# Side-chain changes in a minibinder against an F5/8 type C domain protein

The target is an F5/8 type C domain-containing protein from Bacteroidota, possibly one domain of a longer chain. Its site consists mostly of loops, which present tryptophans, a leucine, and polar and acidic side chains.

Target sequence: MKRGLVFYSSFLFLLIGCSDFEPFKGEKITQFAASVIAFSSQWTATAWSAQRALGPNNVSAGAGSHENAWSSLTADGQREFLVLGFAEPQTVKKIEIYENVFPGAIDTVYLRNSVTSKWITVYSKPAQANLGEAGRVFSIHLIETPYKANAIRLAINSPAVKDWNEIDAVAITGQK

The starting binder has 80 residues and meets the site with three helices and a loop: DKRLELLDKQIKTTEELLKEARFARDYGAIKILFKILYKAYRNKFIVKVENGEATEADDAFFELFYKFFIDDMDYLAKNH

Every structure and outcome here reflects how a structure prediction model sees the interface, rather than a laboratory measurement. Each variant is compared with its parent, the best design up to that point.

## Variant 1

What follows from changing R to M at position 22, F to I at 23 and L to V at 76?

Prediction: Binding is predicted to be severely impaired, and the model cannot place the binder reliably. In the parent's first helix, R22 lies against target W43, W48 and W164, hydrogen-bonds to S71 and forms a salt bridge with E166. Binder F23 meets target W48 and S65, while binder L76 grazes target T74. Methionine cannot supply arginine's polar bonds, a plausible cause, though the changes are not separated. The parent stays.

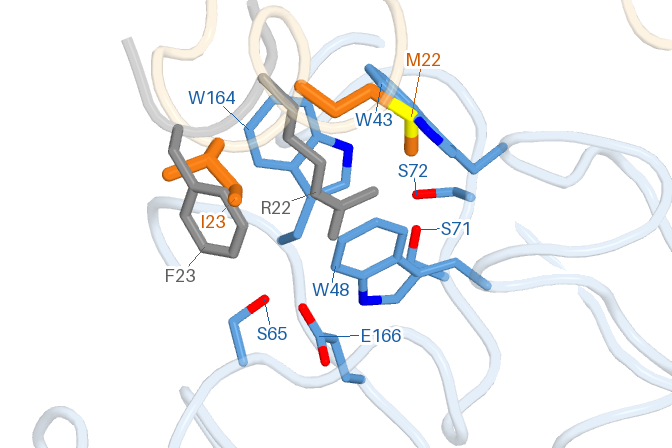
R to M at 22 and F to I at 23, overlaid on the parent's pose, with old side chains gray, new ones orange and target residues, including W48 and E166, blue. Here and below, any dashes link polar atoms that lie close in one sampled model; a bond that most other predictions lack is treated as absent in the text.

## Variant 2

How does the binder fare with R to P at position 25, L to K at 37 and L to V at 76?

Prediction: It underperforms badly in silico, with no dependable placement. The parent's loop residue R25 pairs with target D163 and rests against W164. Proline removes that charge and constrains the backbone, which may matter more than altering binder L37 and L76, since they only skim target T44 and T74. None of the changes is kept.

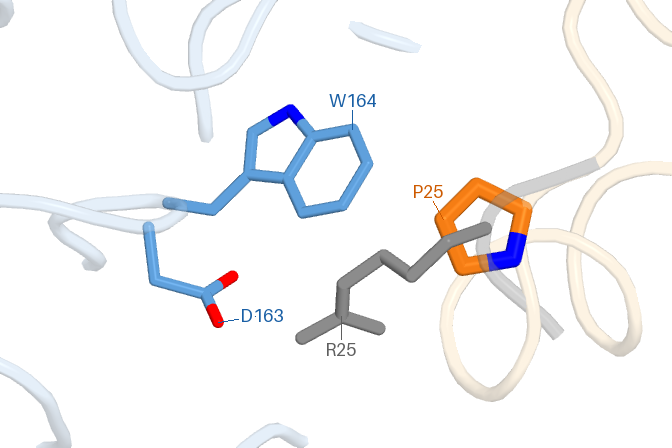
R to P at 25, overlaid on the parent's pose near target D163 and W164.

## Variant 3

What about R to I at position 22, L to S at 37 and D to L at 72?

Prediction: The variant is much less likely to bind, by the model, and is dropped. Isoleucine lacks the charge that pairs binder R22 with target E166. With no trustworthy complex to inspect, the effects of serine near target T44 and leucine near target L73 remain unclear.

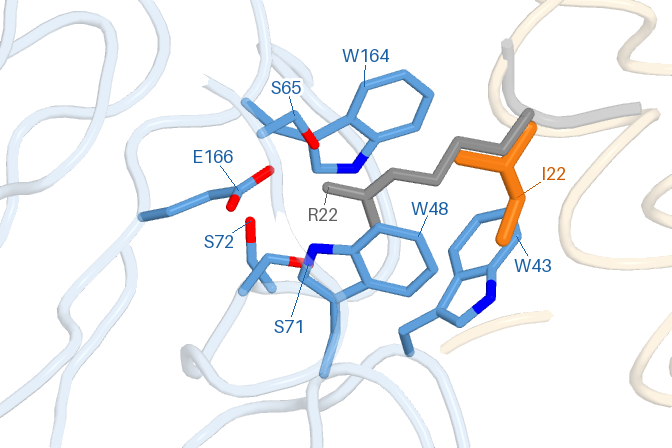
R to I at 22, overlaid on the parent's pose near target W43, W48, W164 and E166.

## Variant 4

What does D to I at position 72, in helix 3, do?

Prediction: It is predicted to improve binding greatly. Both side chains contact target L73, but isoleucine offers a nonpolar surface, probably avoiding the cost of stripping water from a charged aspartate. Nearby, binder F68 gains contacts with target S41 and L73. This variant becomes the parent.

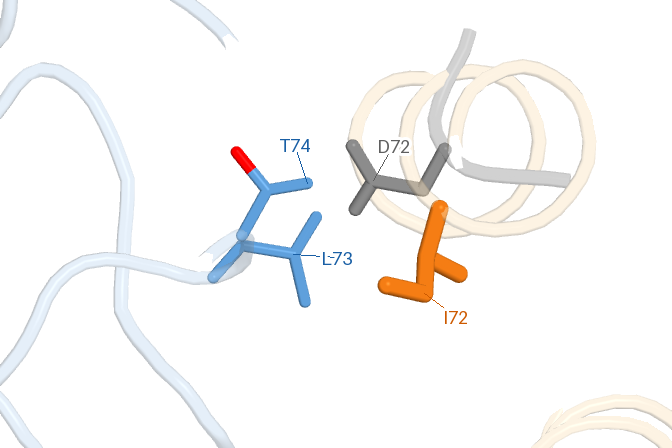
D to I at 72 near target L73 and T74, with the old binder overlaid on the new pose.

## Variant 5

How does K to V at position 19, in helix 1, compare?

Prediction: It outperforms the parent in silico and is carried forward. Valine keeps contact with target W48 and E67 but gives up lysine's salt bridge to E67. A compact nonpolar group may suit the tryptophan better, although the contacts alone do not explain the gain.

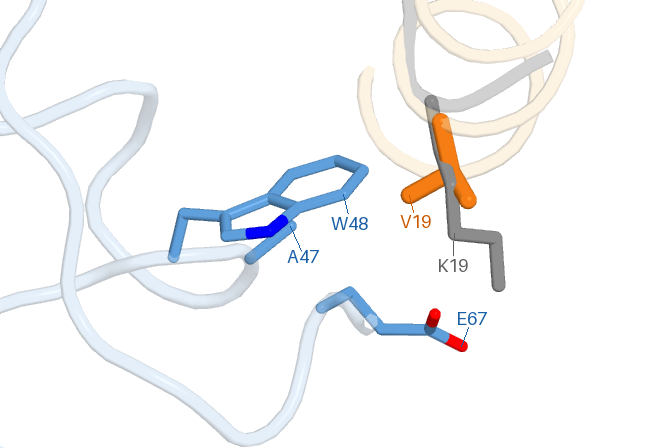
K to V at 19 near target A47, W48 and E67.

## Variant 6

What is the effect of L to M at position 64, in helix 3?

Prediction: Modelled binding is essentially unchanged. Leucine and methionine both lie against target F39, and their similar size and hydrophobicity probably make them interchangeable here. Leucine stays.

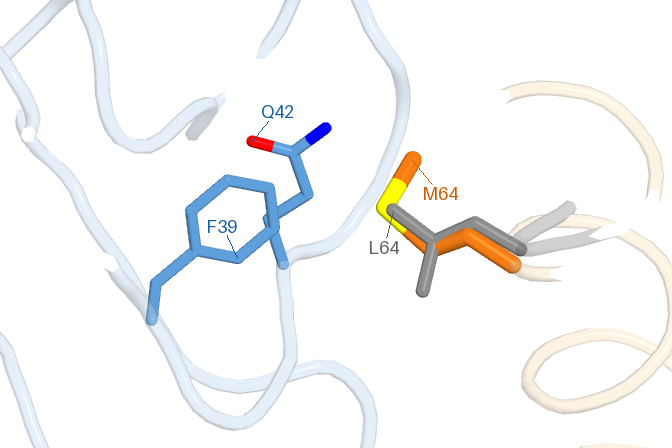
L to M at 64 near target F39 and Q42.

## Variant 7

What happens with D to L at position 71, in helix 3?

Prediction: The variant performs about as well as the parent in silico. Aspartate only brushes target L73, whereas leucine settles against L73 and Q78. The added contact brings no clear benefit, so a nonpolar replacement apparently matters less here than at binder position 72. The parent stays.

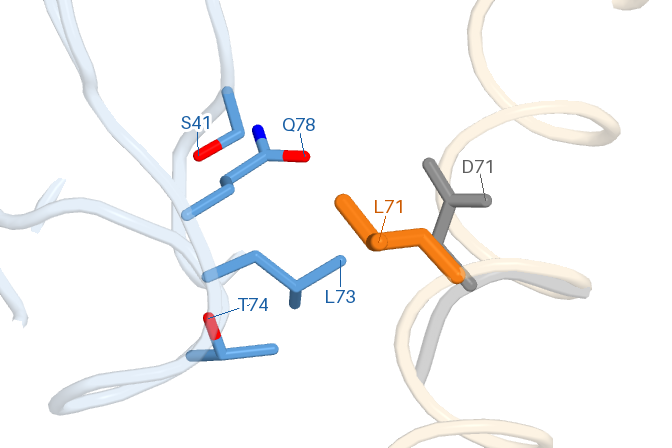
D to L at 71 near target L73 and Q78.

## Variant 8

How do F to E at position 65, F to Q at 68 and D to Q at 71 act together in helix 3?

Prediction: They make the design more likely to bind, by the model, and all are kept. Binder Q68 loses the ring's contacts with target F39 and S40, retains S41 and L73, and hydrogen-bonds to the backbone of Q42. Binder Q71 sits more fully against target L73, and binder E65 grazes target A45, where phenylalanine had no consistent partner.

Elsewhere, binder Y75 gains a hydrogen bond to target D76, and binder E15 adds packing against target T46. Neutral amides may suit this partly polar surface, but no single change can be credited.

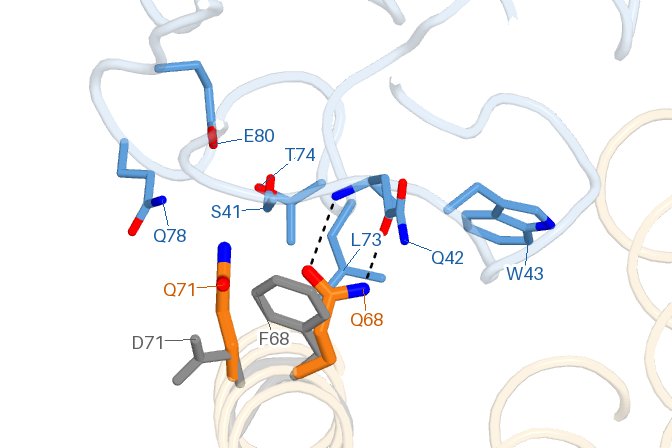
F to Q at 68 and D to Q at 71 near target S41, Q42 and L73.

## Variant 9

What comes of Q to L at position 71?

Prediction: The variant is about as likely to bind as the parent, by the model. Leucine retains contact with target L73 and also reaches Q78, again suggesting that extra packing here adds little. Glutamine stays.

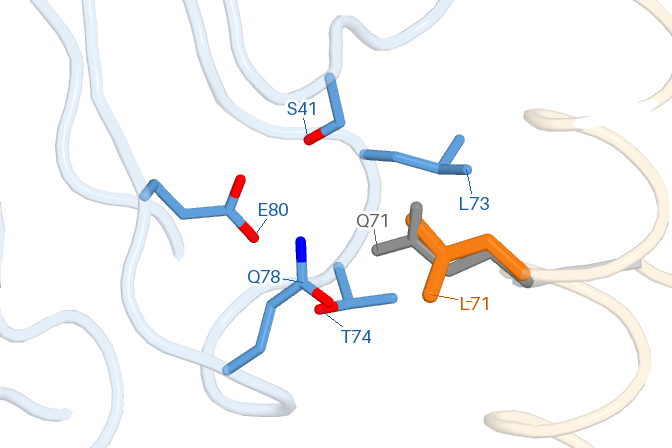
Q to L at 71 near target L73 and Q78.

## Variant 10

How does Y to E at position 41, in helix 2, affect the design?

Prediction: Computed binding stays level, and the change is not kept. Tyrosine only skims target A45, and glutamate finds no lasting contact, although binder Q71 gains a hydrogen bond to target Q78. Position 41 appears peripheral.

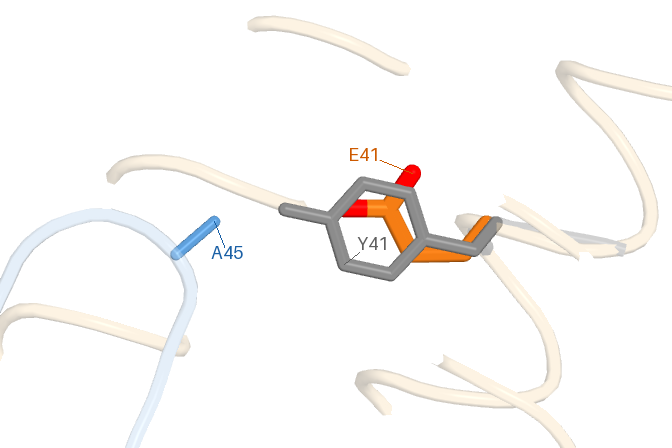
Y to E at 41 near target A45.

## Variant 11

What results from L to I at position 18, R to M at 22 and R to Y at 25?

Prediction: These changes are predicted to impair binding sharply, leaving no reliable complex. Replacing the arginines removes the positive partners of target E166 and D163, a likely cause. Altering binder L18, which rests on target W43, could also contribute. The parent stays.

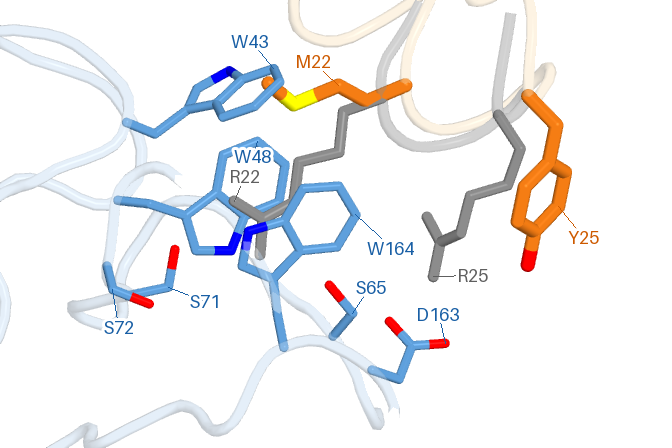
R to M at 22 and R to Y at 25, overlaid on the parent's pose near target W43, D163 and W164.

## Variant 12

How does the binder respond to E to Q at position 15, I to W at 30 and F to Y at 34?

Prediction: It underperforms by a wide margin in silico and is set aside. In helix 1, Q15 preserves the hydrogen bond to target T46. In helix 2, W30 touches target W164 as well as W43, and binder Y34 adds a hydrogen bond to the target's W43 backbone.

However, binder V19 loses contact with target E67, and binder R25 with target W164. The bulky tryptophan may crowd the binder's loop, though its effect is not isolated.

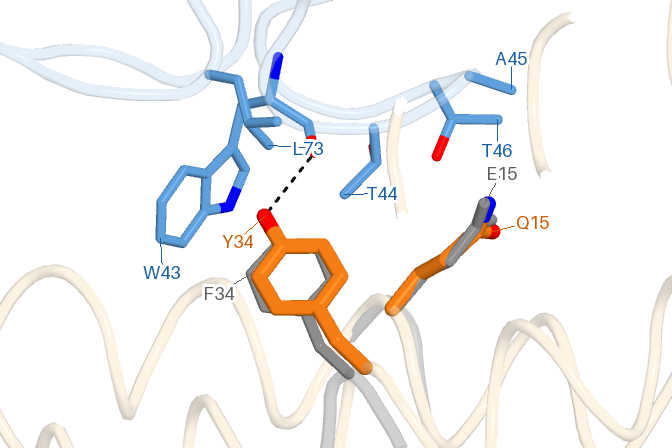
F to Y at 34 and E to Q at 15 near target W43, T46 and L73.

## Variant 13

What about R to I at position 22, Q to Y at 68 and Q to W at 71?

Prediction: The design is far less likely to bind, by the model, and its placement is uncertain. Isoleucine cannot reproduce arginine's bonds to target S71 and E166, and large rings may fit poorly where the glutamines met target Q42 and L73. Either could contribute. The parent stays.

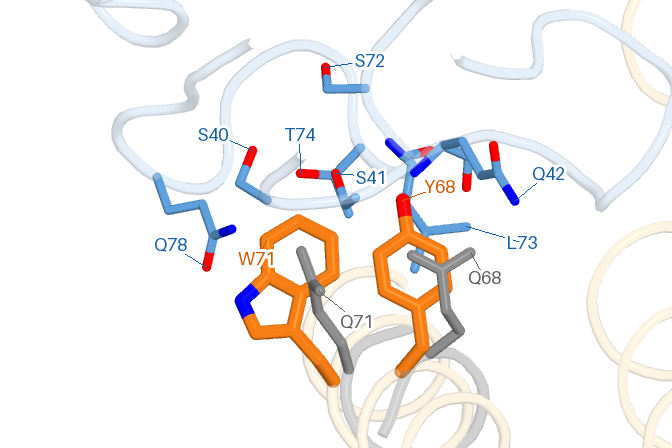
Q to Y at 68 and Q to W at 71, overlaid on the parent's pose near target Q42, L73 and Q78.

## Variant 14

What does F to R at position 34, in helix 2, do?

Prediction: It roughly matches the parent in silico. Arginine loses contact with target L73 but still lies against W43 and hydrogen-bonds to its backbone, perhaps an even trade. Phenylalanine stays.

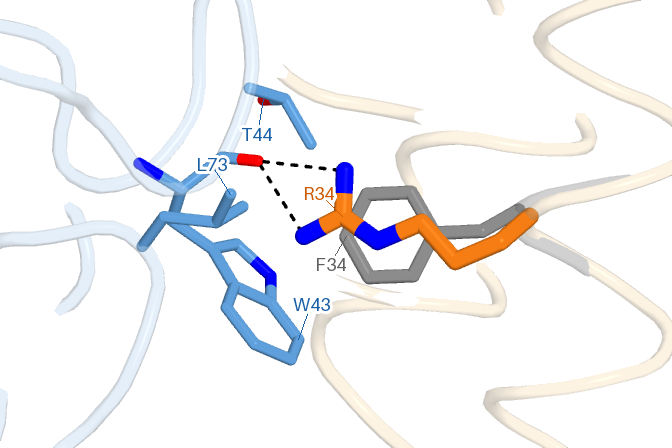
F to R at 34 near target W43, T44 and L73.

## Variant 15

How does E to D at position 15, in helix 1, compare?

Prediction: Expected binding is about the same. The shorter acid hydrogen-bonds to target T44 instead of T46, and binder L37 gains contact with that same T44. Either threonine seems an adequate partner. Glutamate stays.

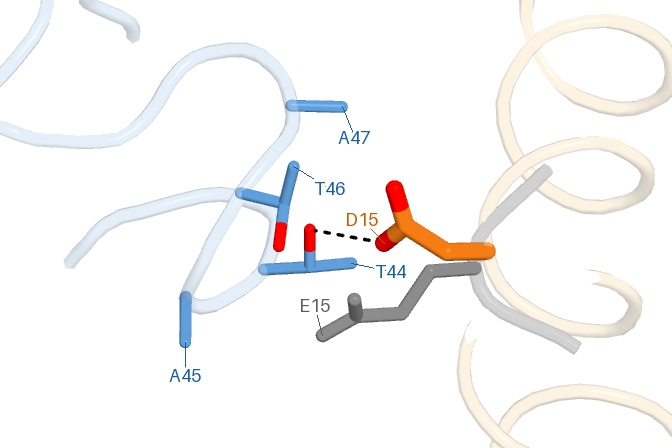
E to D at 15 near target T44 and T46.

## What this target wants from a binder

Variant 8 is the best overall, with a confidently predicted interface, and it far outperforms the start in silico. It carries K to V at position 19, F to E at 65, F to Q at 68, D to Q at 71 and D to I at 72.

Final sequence: DKRLELLDKQIKTTEELLVEARFARDYGAIKILFKILYKAYRNKFIVKVENGEATEADDAFFELEYKQFIQIMDYLAKNH

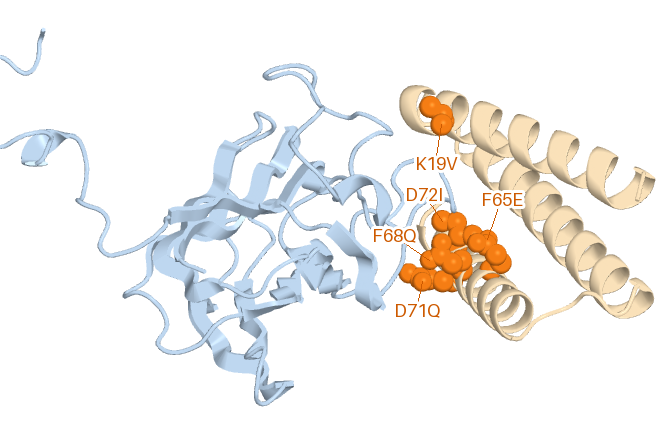
The final complex, with the target pale blue, the binder pale orange and side chains that differ from the start as orange spheres.

The predictions favor keeping arginines at binder positions 22 and 25, where they lie against target tryptophans and pair with E166 and D163. Every variant replacing either fares far worse, although each also carries other changes. Around them, nonpolar binder residues L18, V19, F23, I30 and F34 cover target W43 and W48.

In helix 3, the clearest preference is for hydrophobic isoleucine over aspartate at 72, against target L73. Glutamines at 68 and 71 with glutamate at 65 are favored as a set, while binder Y75 holds the target loop around D76. Binder positions 15, 34, 41, 64 and 71 tolerate the single changes tried.

The predictions argue against removing the arginines, placing an acid at 72 and, more tentatively, adding bulk at 30. Extra contacts alone do not ensure better predicted binding.